# Shaping a nanobody against a bacterial UPF0102 protein

The surface covered by this nanobody comprised a helix face, a neighbouring strand and the loops around them. It belonged to the bacterial UPF0102 protein EPN18_03510. Every structure and binding effect described here was computed, not measured.

Target: MTIDKITLGKRGEDEAEKFLKKLGYKIIERNYRCSFGEVDIIAKDNYTIVFFEVKTRSNDNYGSPKCAVDWRKQKKVMAAGSEYLSRKNLNDTLVRFDVISVEAKSGAMVIEHVKDAFEGEG

Starting nanobody: QVQLQESGGGLVQAGGSLRLSCAASERISSLKDMGWFRQAPGREREFLAQIWVRFGIPYYAESVKDRTTISRDNAKNTVYLEMNNLNADDTGIYFCAASPKFSAFPGKRAEYWGQGTQVTVSS

Computed backbone of the complex, before any changes:
């Protein structure tokens, strides 16, 4: 069970990448890290750079909303995204922060993609 | 419609500092991106700094990042620009801008603009 959580995490990111490629995203980088935080997947959706948080869940993890990311994690992902943009000298581009939820259900992986997940309603 | 009101412009001595304010007519938490631009006589409008409002995450133009600070005060619906070591090239009209979308280097056509405030640097 505990060892399977680590394996689920790696499989979850791989499944998220496959899902995004099928949707036409161009994957730029995985597991970007800097002193301010980290981003699980960075990809391009046409003219938008999208920073993804990938959440992986098992059947025994019922206590949390599927796509919720706490504000501290959101801040770290956004700070890392800003640093990435600065380091790559990217300009005149739109930016988005998304969540991909990957859940193991009945031996299958169920994927949900939430666009603009960090902004919430209002 | 979001209205933006700049203040804090005026005459500043070379080597001095300025602090501009931009008050918004709505909660800035409903905007994603706010920033500052300037326009010197005879030049195109130049991006200076932006802030992703919710968490106060800044992003600066390379040419000014070592002497510029952008910040916000959500309770006052206000964004600030501080700039040090001013010189004659810093003379121009400074504009506050806002967008309901995140970006890197907000385009010259952010969705909301203030009327601008004049900053003049004397030698």

Numbering runs sequentially along each chain and follows no antibody scheme. Each round made replacements in the baseline, the best binder so far.

## Round 1

F102Y added a hydroxyl to a CDR3 ring that lay against target M78, V95 and F97. Predicted affinity increased, and the variant became the baseline. Y102 kept those contacts and a backbone hydrogen bond with target V95, while binder R54 reached target M78. The hydroxyl had no evident partner, so its role was unclear.

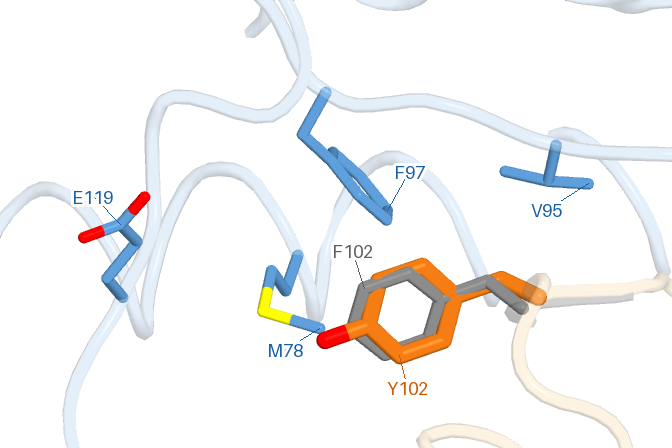
F102Y beside target M78, V95 and F97, with the old side chain gray, the new one orange and target residues blue. Each close-up shows one of several predicted models, with close polar atoms joined by dashes; the description keeps to bonds found in a majority of the models.

## Round 2

D33T changed a CDR1 residue without steady target contact, and Y102L removed the ring beside target M78, V95 and F97. Modelled binding was better than the baseline's, and both replacements were kept. L102 held the same partners and T33 found none, so the contacts did not explain the gain.

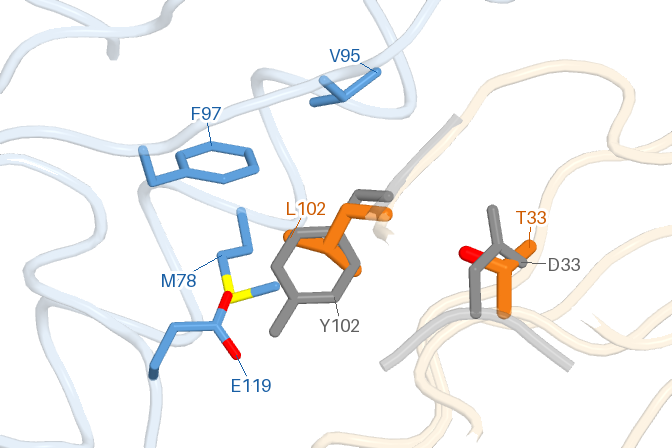
Y102L and D33T, with target M78, V95 and F97.

## Round 3

L102Y restored the ring where leucine touched target M78, V95 and F97. The predicted result was essentially no change in binding, and leucine stayed. Both side chains covered the same hydrophobic patch, suggesting that D33T had supplied the previous gain.

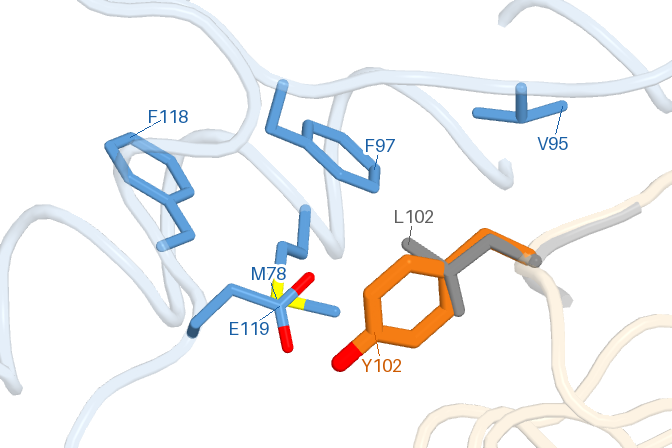
L102Y beside target M78, V95 and F97.

## Round 4

F55L, I57R, Y59T and L102R came together. Along the target helix, binder F55 had touched W71, Q74, K75 and M78, binder I57 had met M78 and A79, and binder Y59 had met S86. L102 had covered the hydrophobic patch.

With these introduced, the modelled complex was far weaker, and the baseline stood. L55 lost target W71 and Q74, and T59 only grazed the helix, although R102 formed a salt bridge with target E119. Poorer hydrophobic cover of the helix was a plausible cause.

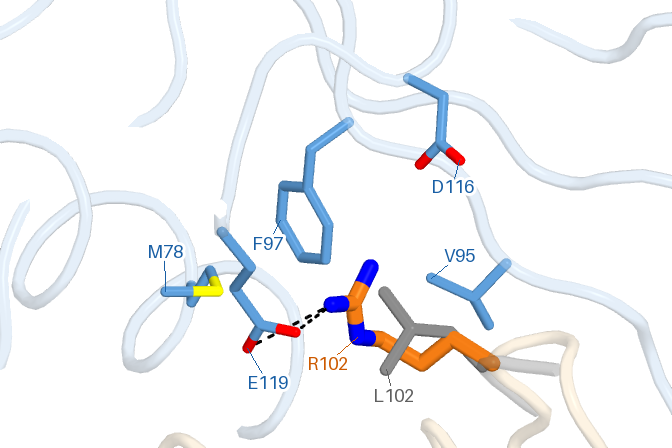
L102R among target M78, V95, F97 and E119.

## Round 5

K32S, Y59A, L102F and F105K altered, respectively, a salt bridge to target E119, contacts with target S86 and L90, the hydrophobic patch contact, and a ring against target L90 and N91. I read the prediction as a large loss for binding, and the set was dropped. No reliable bound arrangement emerged, so contacts could not identify the cause.

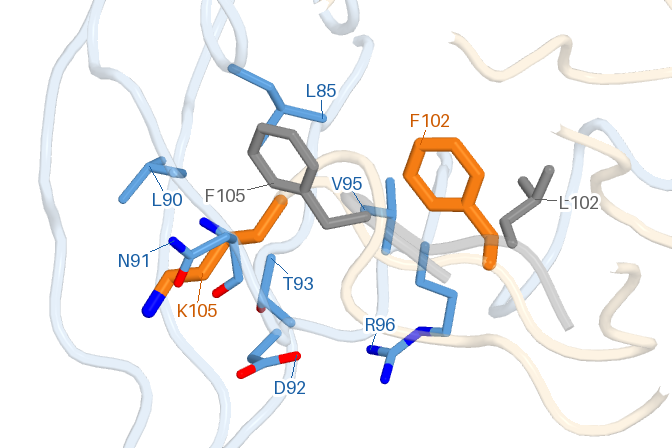
L102F and F105K, overlaid on the earlier pose, with target L90, N91 and V95.

## Round 6

W52Y, I57V, Y59P and F105Y were combined. Binder W52 had spanned target M78, S82, L85, V95 and F97, while the others had touched the helix and the loop after it. The set appeared strongly detrimental to predicted binding and was discarded. Y52 reached only target M78, and binder P58 lost its backbone hydrogen bond to target S82. The smaller ring probably could not bridge helix and strand, though the new proline may also have distorted CDR2.

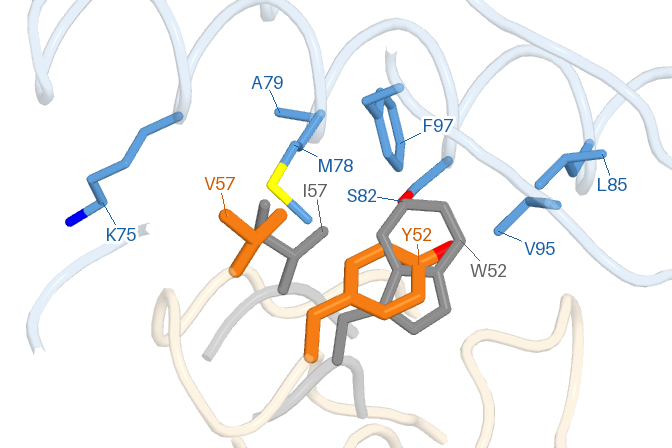
W52Y and I57V, with target M78, A79, S82 and L85.

## Round 7

S30T changed a residue without steady contact, while R54E reversed the charge of one hydrogen-bonded to target Q74 and the F118 backbone. Computed affinity fell far below the baseline's, and neither was kept. T30 stayed off the target, and E54 merely brushed target W71. A carboxylate may have been repelled by nearby target E119.

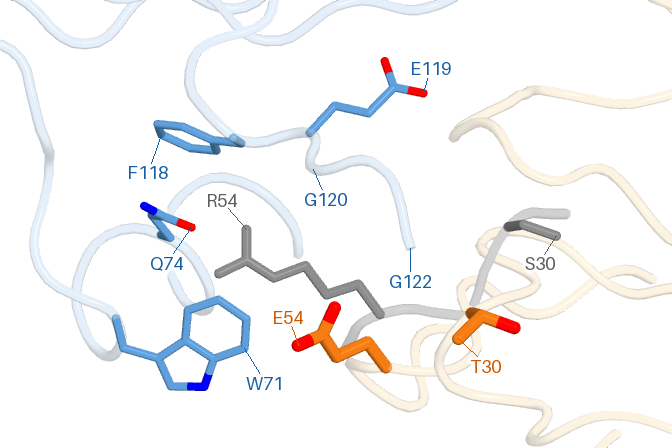
R54E and S30T, with target W71, Q74, F118 and E119.

## Round 8

R27L and S29H, at positions without steady contact, accompanied Y59T and S103T. Y59 had met target S86 and L90, and S103 had met target L94. Predicted binding was on par with the baseline, which was retained. T59 hydrogen-bonded to target S82 as binder P58 lost its own bond there, perhaps an even trade, and T103 skimmed the strand.

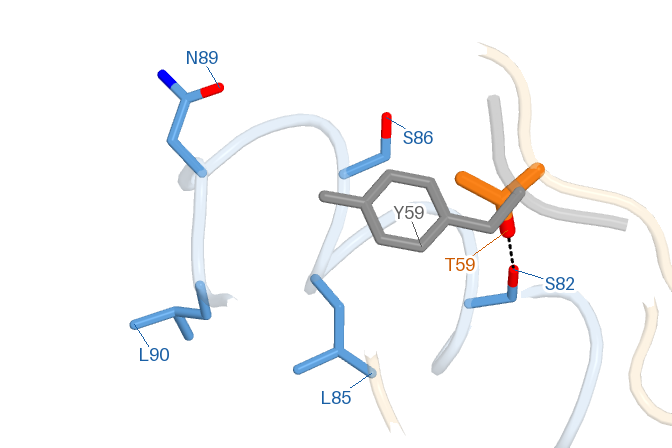
Y59T near target S82, S86 and L90.

## Round 9

Y59F removed the hydroxyl that bonded to the backbone of target L90. The expected result was no real change in binding, so tyrosine remained. F59 rested against target L85 and S86, suggesting that the hydrogen bond was dispensable.

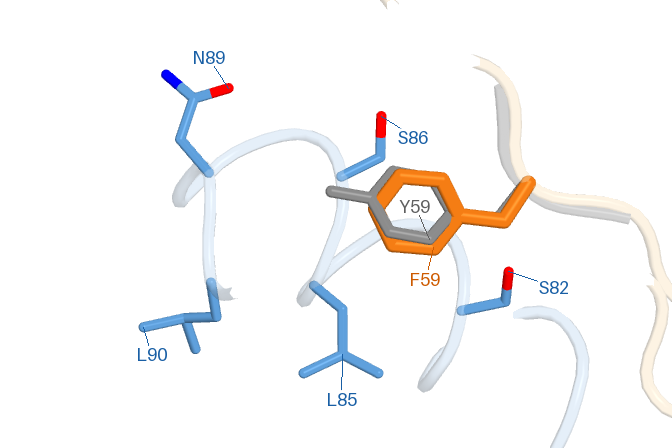
Y59F near target L85, S86 and L90.

## Round 10

K32H and K108Y replaced lysines salt-bridged to target E119 and D92. With them came I57V, beside target M78 and A79, and A104Y, where the binder backbone paired with target D92 and T93. The complex was predicted to be much weaker, and the set was rejected. The binder could not be placed with confidence, so lost charge pairs and crowding at position 104 remained only guesses.

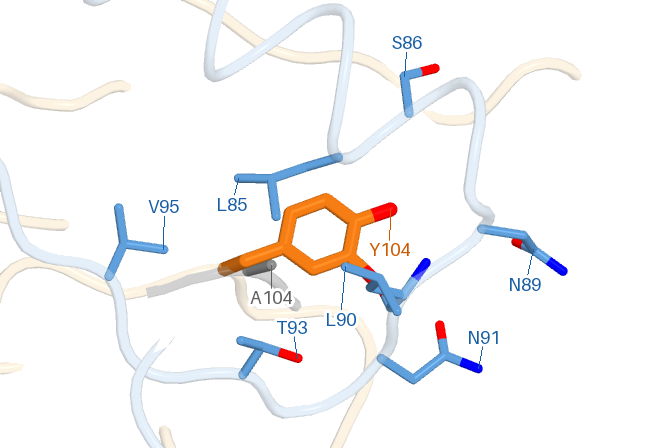
A104Y among target L85, L90, N91 and T93.

## Round 11

S29T, P58R, L102G and F105G followed. S29 had no steady partner, P58 had bonded to target S82, L102 had covered the hydrophobic patch, and F105 had touched target L90 and N91. As I saw it, this was a heavy loss for modelled binding, and the baseline held. Both glycines made only glancing contact, R58 had no steady partner, and binder W52 lost target S82 and L85. The glycines probably removed packing and loosened CDR3.

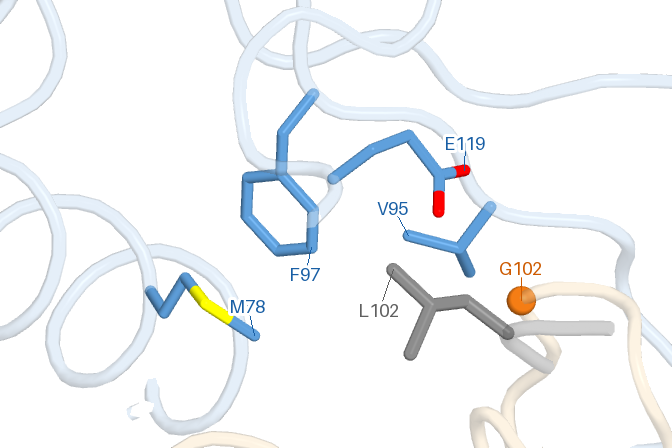
L102G beside target M78, V95 and F97.

## Round 12

A104T enlarged the residue paired with the backbone of target D92 and T93, and P106N replaced a proline without steady contact. The pair appeared inconsequential for predicted binding and was not adopted. T104 added hydrogen bonds to the target loop and N106 touched target N91, but binder Y59 lost its bond to target L90. The new bonds may only have repaid the cost of displacing water.

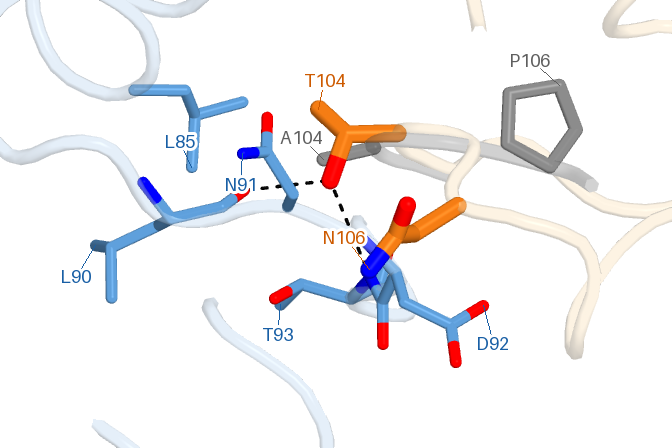
A104T and P106N, with target L90, N91, D92 and T93.

## Round 13

F55H and I57F changed two residues on the target helix, while L102V and F105L changed those on the hydrophobic patch and on target L90 and N91. Predicted affinity decreased sharply, and none was carried forward. V102 left the patch, L105 had no steady contact, and binder W52 lost target S82, L85 and V95. Valine may have been too short, although its effect was not isolated.

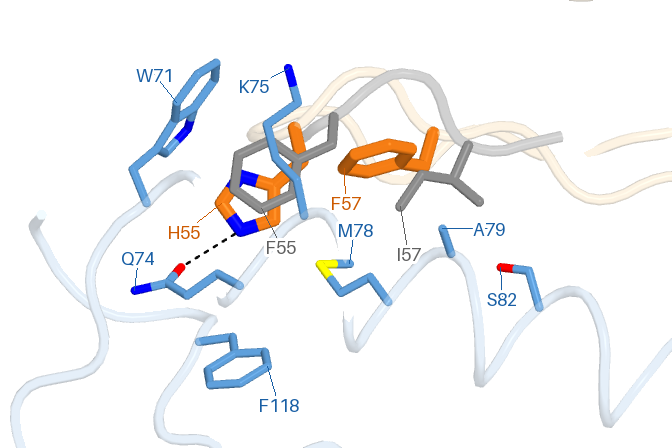
F55H and I57F, with target W71, Q74, M78 and A79.

## Round 14

F55Y added a hydroxyl to the ring against target W71, Q74, K75 and M78. Computed binding was level with the baseline's, and phenylalanine stayed. Y55 kept those contacts and hydrogen-bonded to target Q74, while binder R54 lost its bond there, so one partner apparently substituted for another.

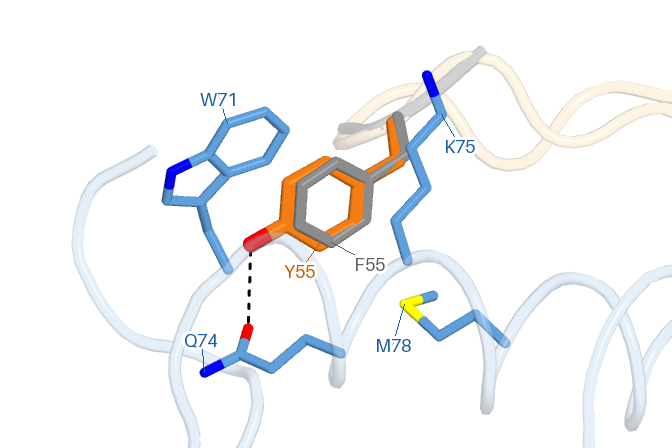
F55Y among target W71, Q74, K75 and M78.

## Round 15

K101D and S103N replaced two residues that leaned on target L94. The predicted result was a large loss of binding, and both were dropped. D101 lost steady contact, N103 bonded to the backbone of target N91 and T93, and CDR2 lost hydrogen bonds to target Q74 and S82. The pair may have shifted the binder on the helix.

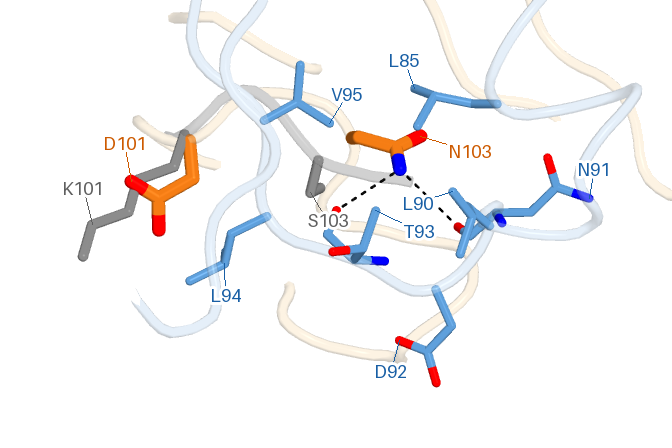
S103N and K101D, with target N91, T93 and L94.

## Round 16

R54L, L102Y, P106N and R109Y came together. R54 had contacted target Q74, F118 and G120, and L102 the hydrophobic patch. P106 had no steady partner, and R109 had grazed target D92 and L94.

With these introduced, the modelled complex was tighter, and the variant became the baseline. L54 lay against target M78, E119 and G120, N106 against target N91 and D92, and Y109 against target D92, T93 and L94. L102Y had been neutral alone, as had P106N with A104T, so added packing at positions 54 and 109 was a plausible but untested explanation.

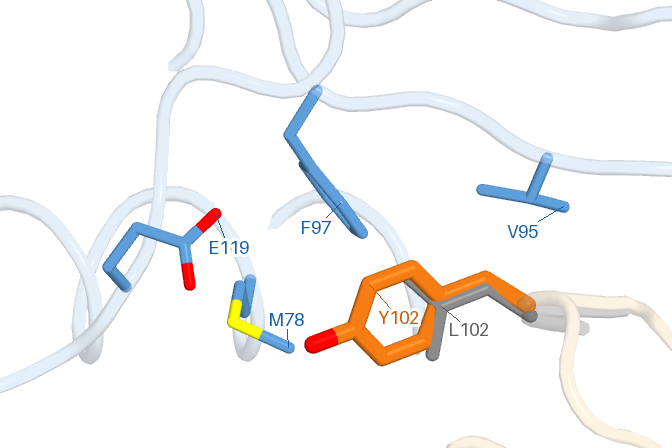
L102Y beside target M78, V95, F97 and E119.

## Round 17

I57V shortened a side chain touching target M78 and A79. I took the prediction as a non-event for binding, and isoleucine remained. V57 still met target M78, suggesting that the lost contact with target A79 mattered little.

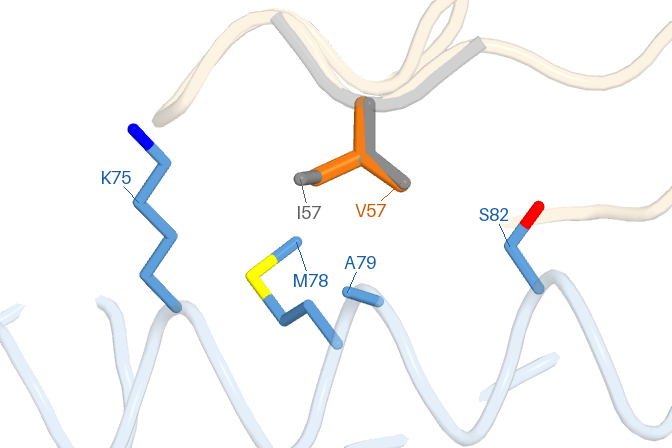
I57V beside target M78 and A79.

## Round 18

Y102R put a charged residue where the ring covered target M78, V95 and F97. It appeared to make little difference to computed binding, and tyrosine was retained. R102 kept those contacts and formed a salt bridge with target D116. Its long aliphatic stem probably stood in for the ring.

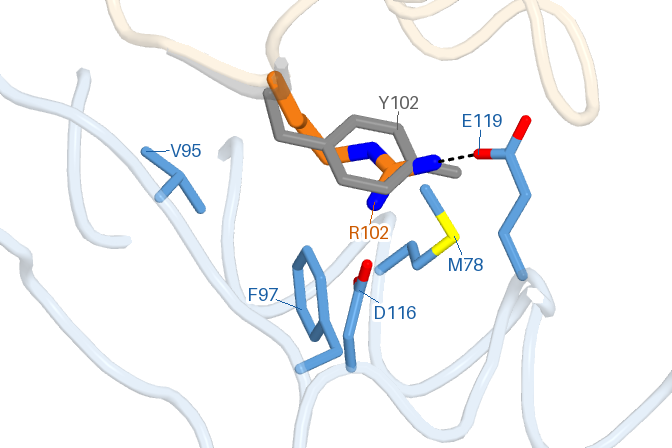
Y102R among target M78, V95, F97 and D116.

## What the target wanted

The best design came from round 16 and carried D33T, R54L, F102Y, P106N and R109Y. It was predicted to bind far better than the start, with a confidently modelled interface.

Final nanobody: QVQLQESGGGLVQAGGSLRLSCAASERISSLKTMGWFRQAPGREREFLAQIWVLFGIPYYAESVKDRTTISRDNAKNTVYLEMNNLNADDTGIYFCAASPKYSAFNGKYAEYWGQGTQVTVSS

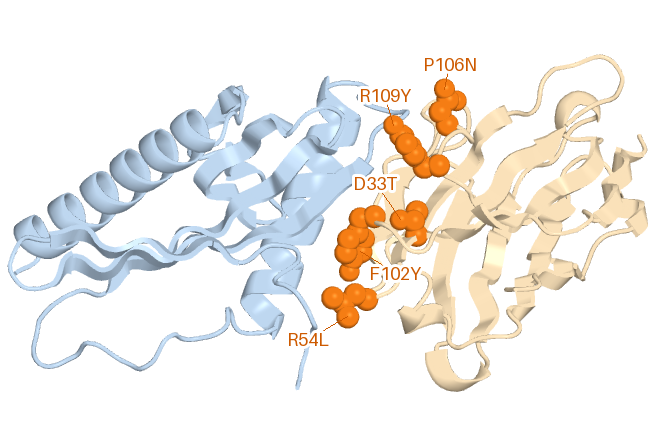
The final complex, with the target pale blue, the binder pale orange and side chains that differ from the start as orange spheres.

The predictions favored hydrophobic cover of target M78, V95 and F97. On the binder, that meant tryptophan at 52 bridging helix and strand, phenylalanine or tyrosine at 55, and isoleucine or valine at 57. Position 102 suited a side chain long enough to reach the patch, with tyrosine, leucine and arginine all serving.

They also favored backbone pairing from binder positions 102 and 104, with a small residue such as alanine or threonine at 104. The best combination included T33, L54, N106 and Y109, and kept K101 and S103 against target L94. Binder position 59 was more tolerant, and extra hydrogen bonds or salt bridges did not reliably help.

The predictions disfavored designs with acidic residues at binder positions 54 or 101, a smaller ring at 52, glycine or valine at 102, or a bulky ring at 104, as well as every design that replaced F105. Each of these warnings came from combined replacements, so none was established alone.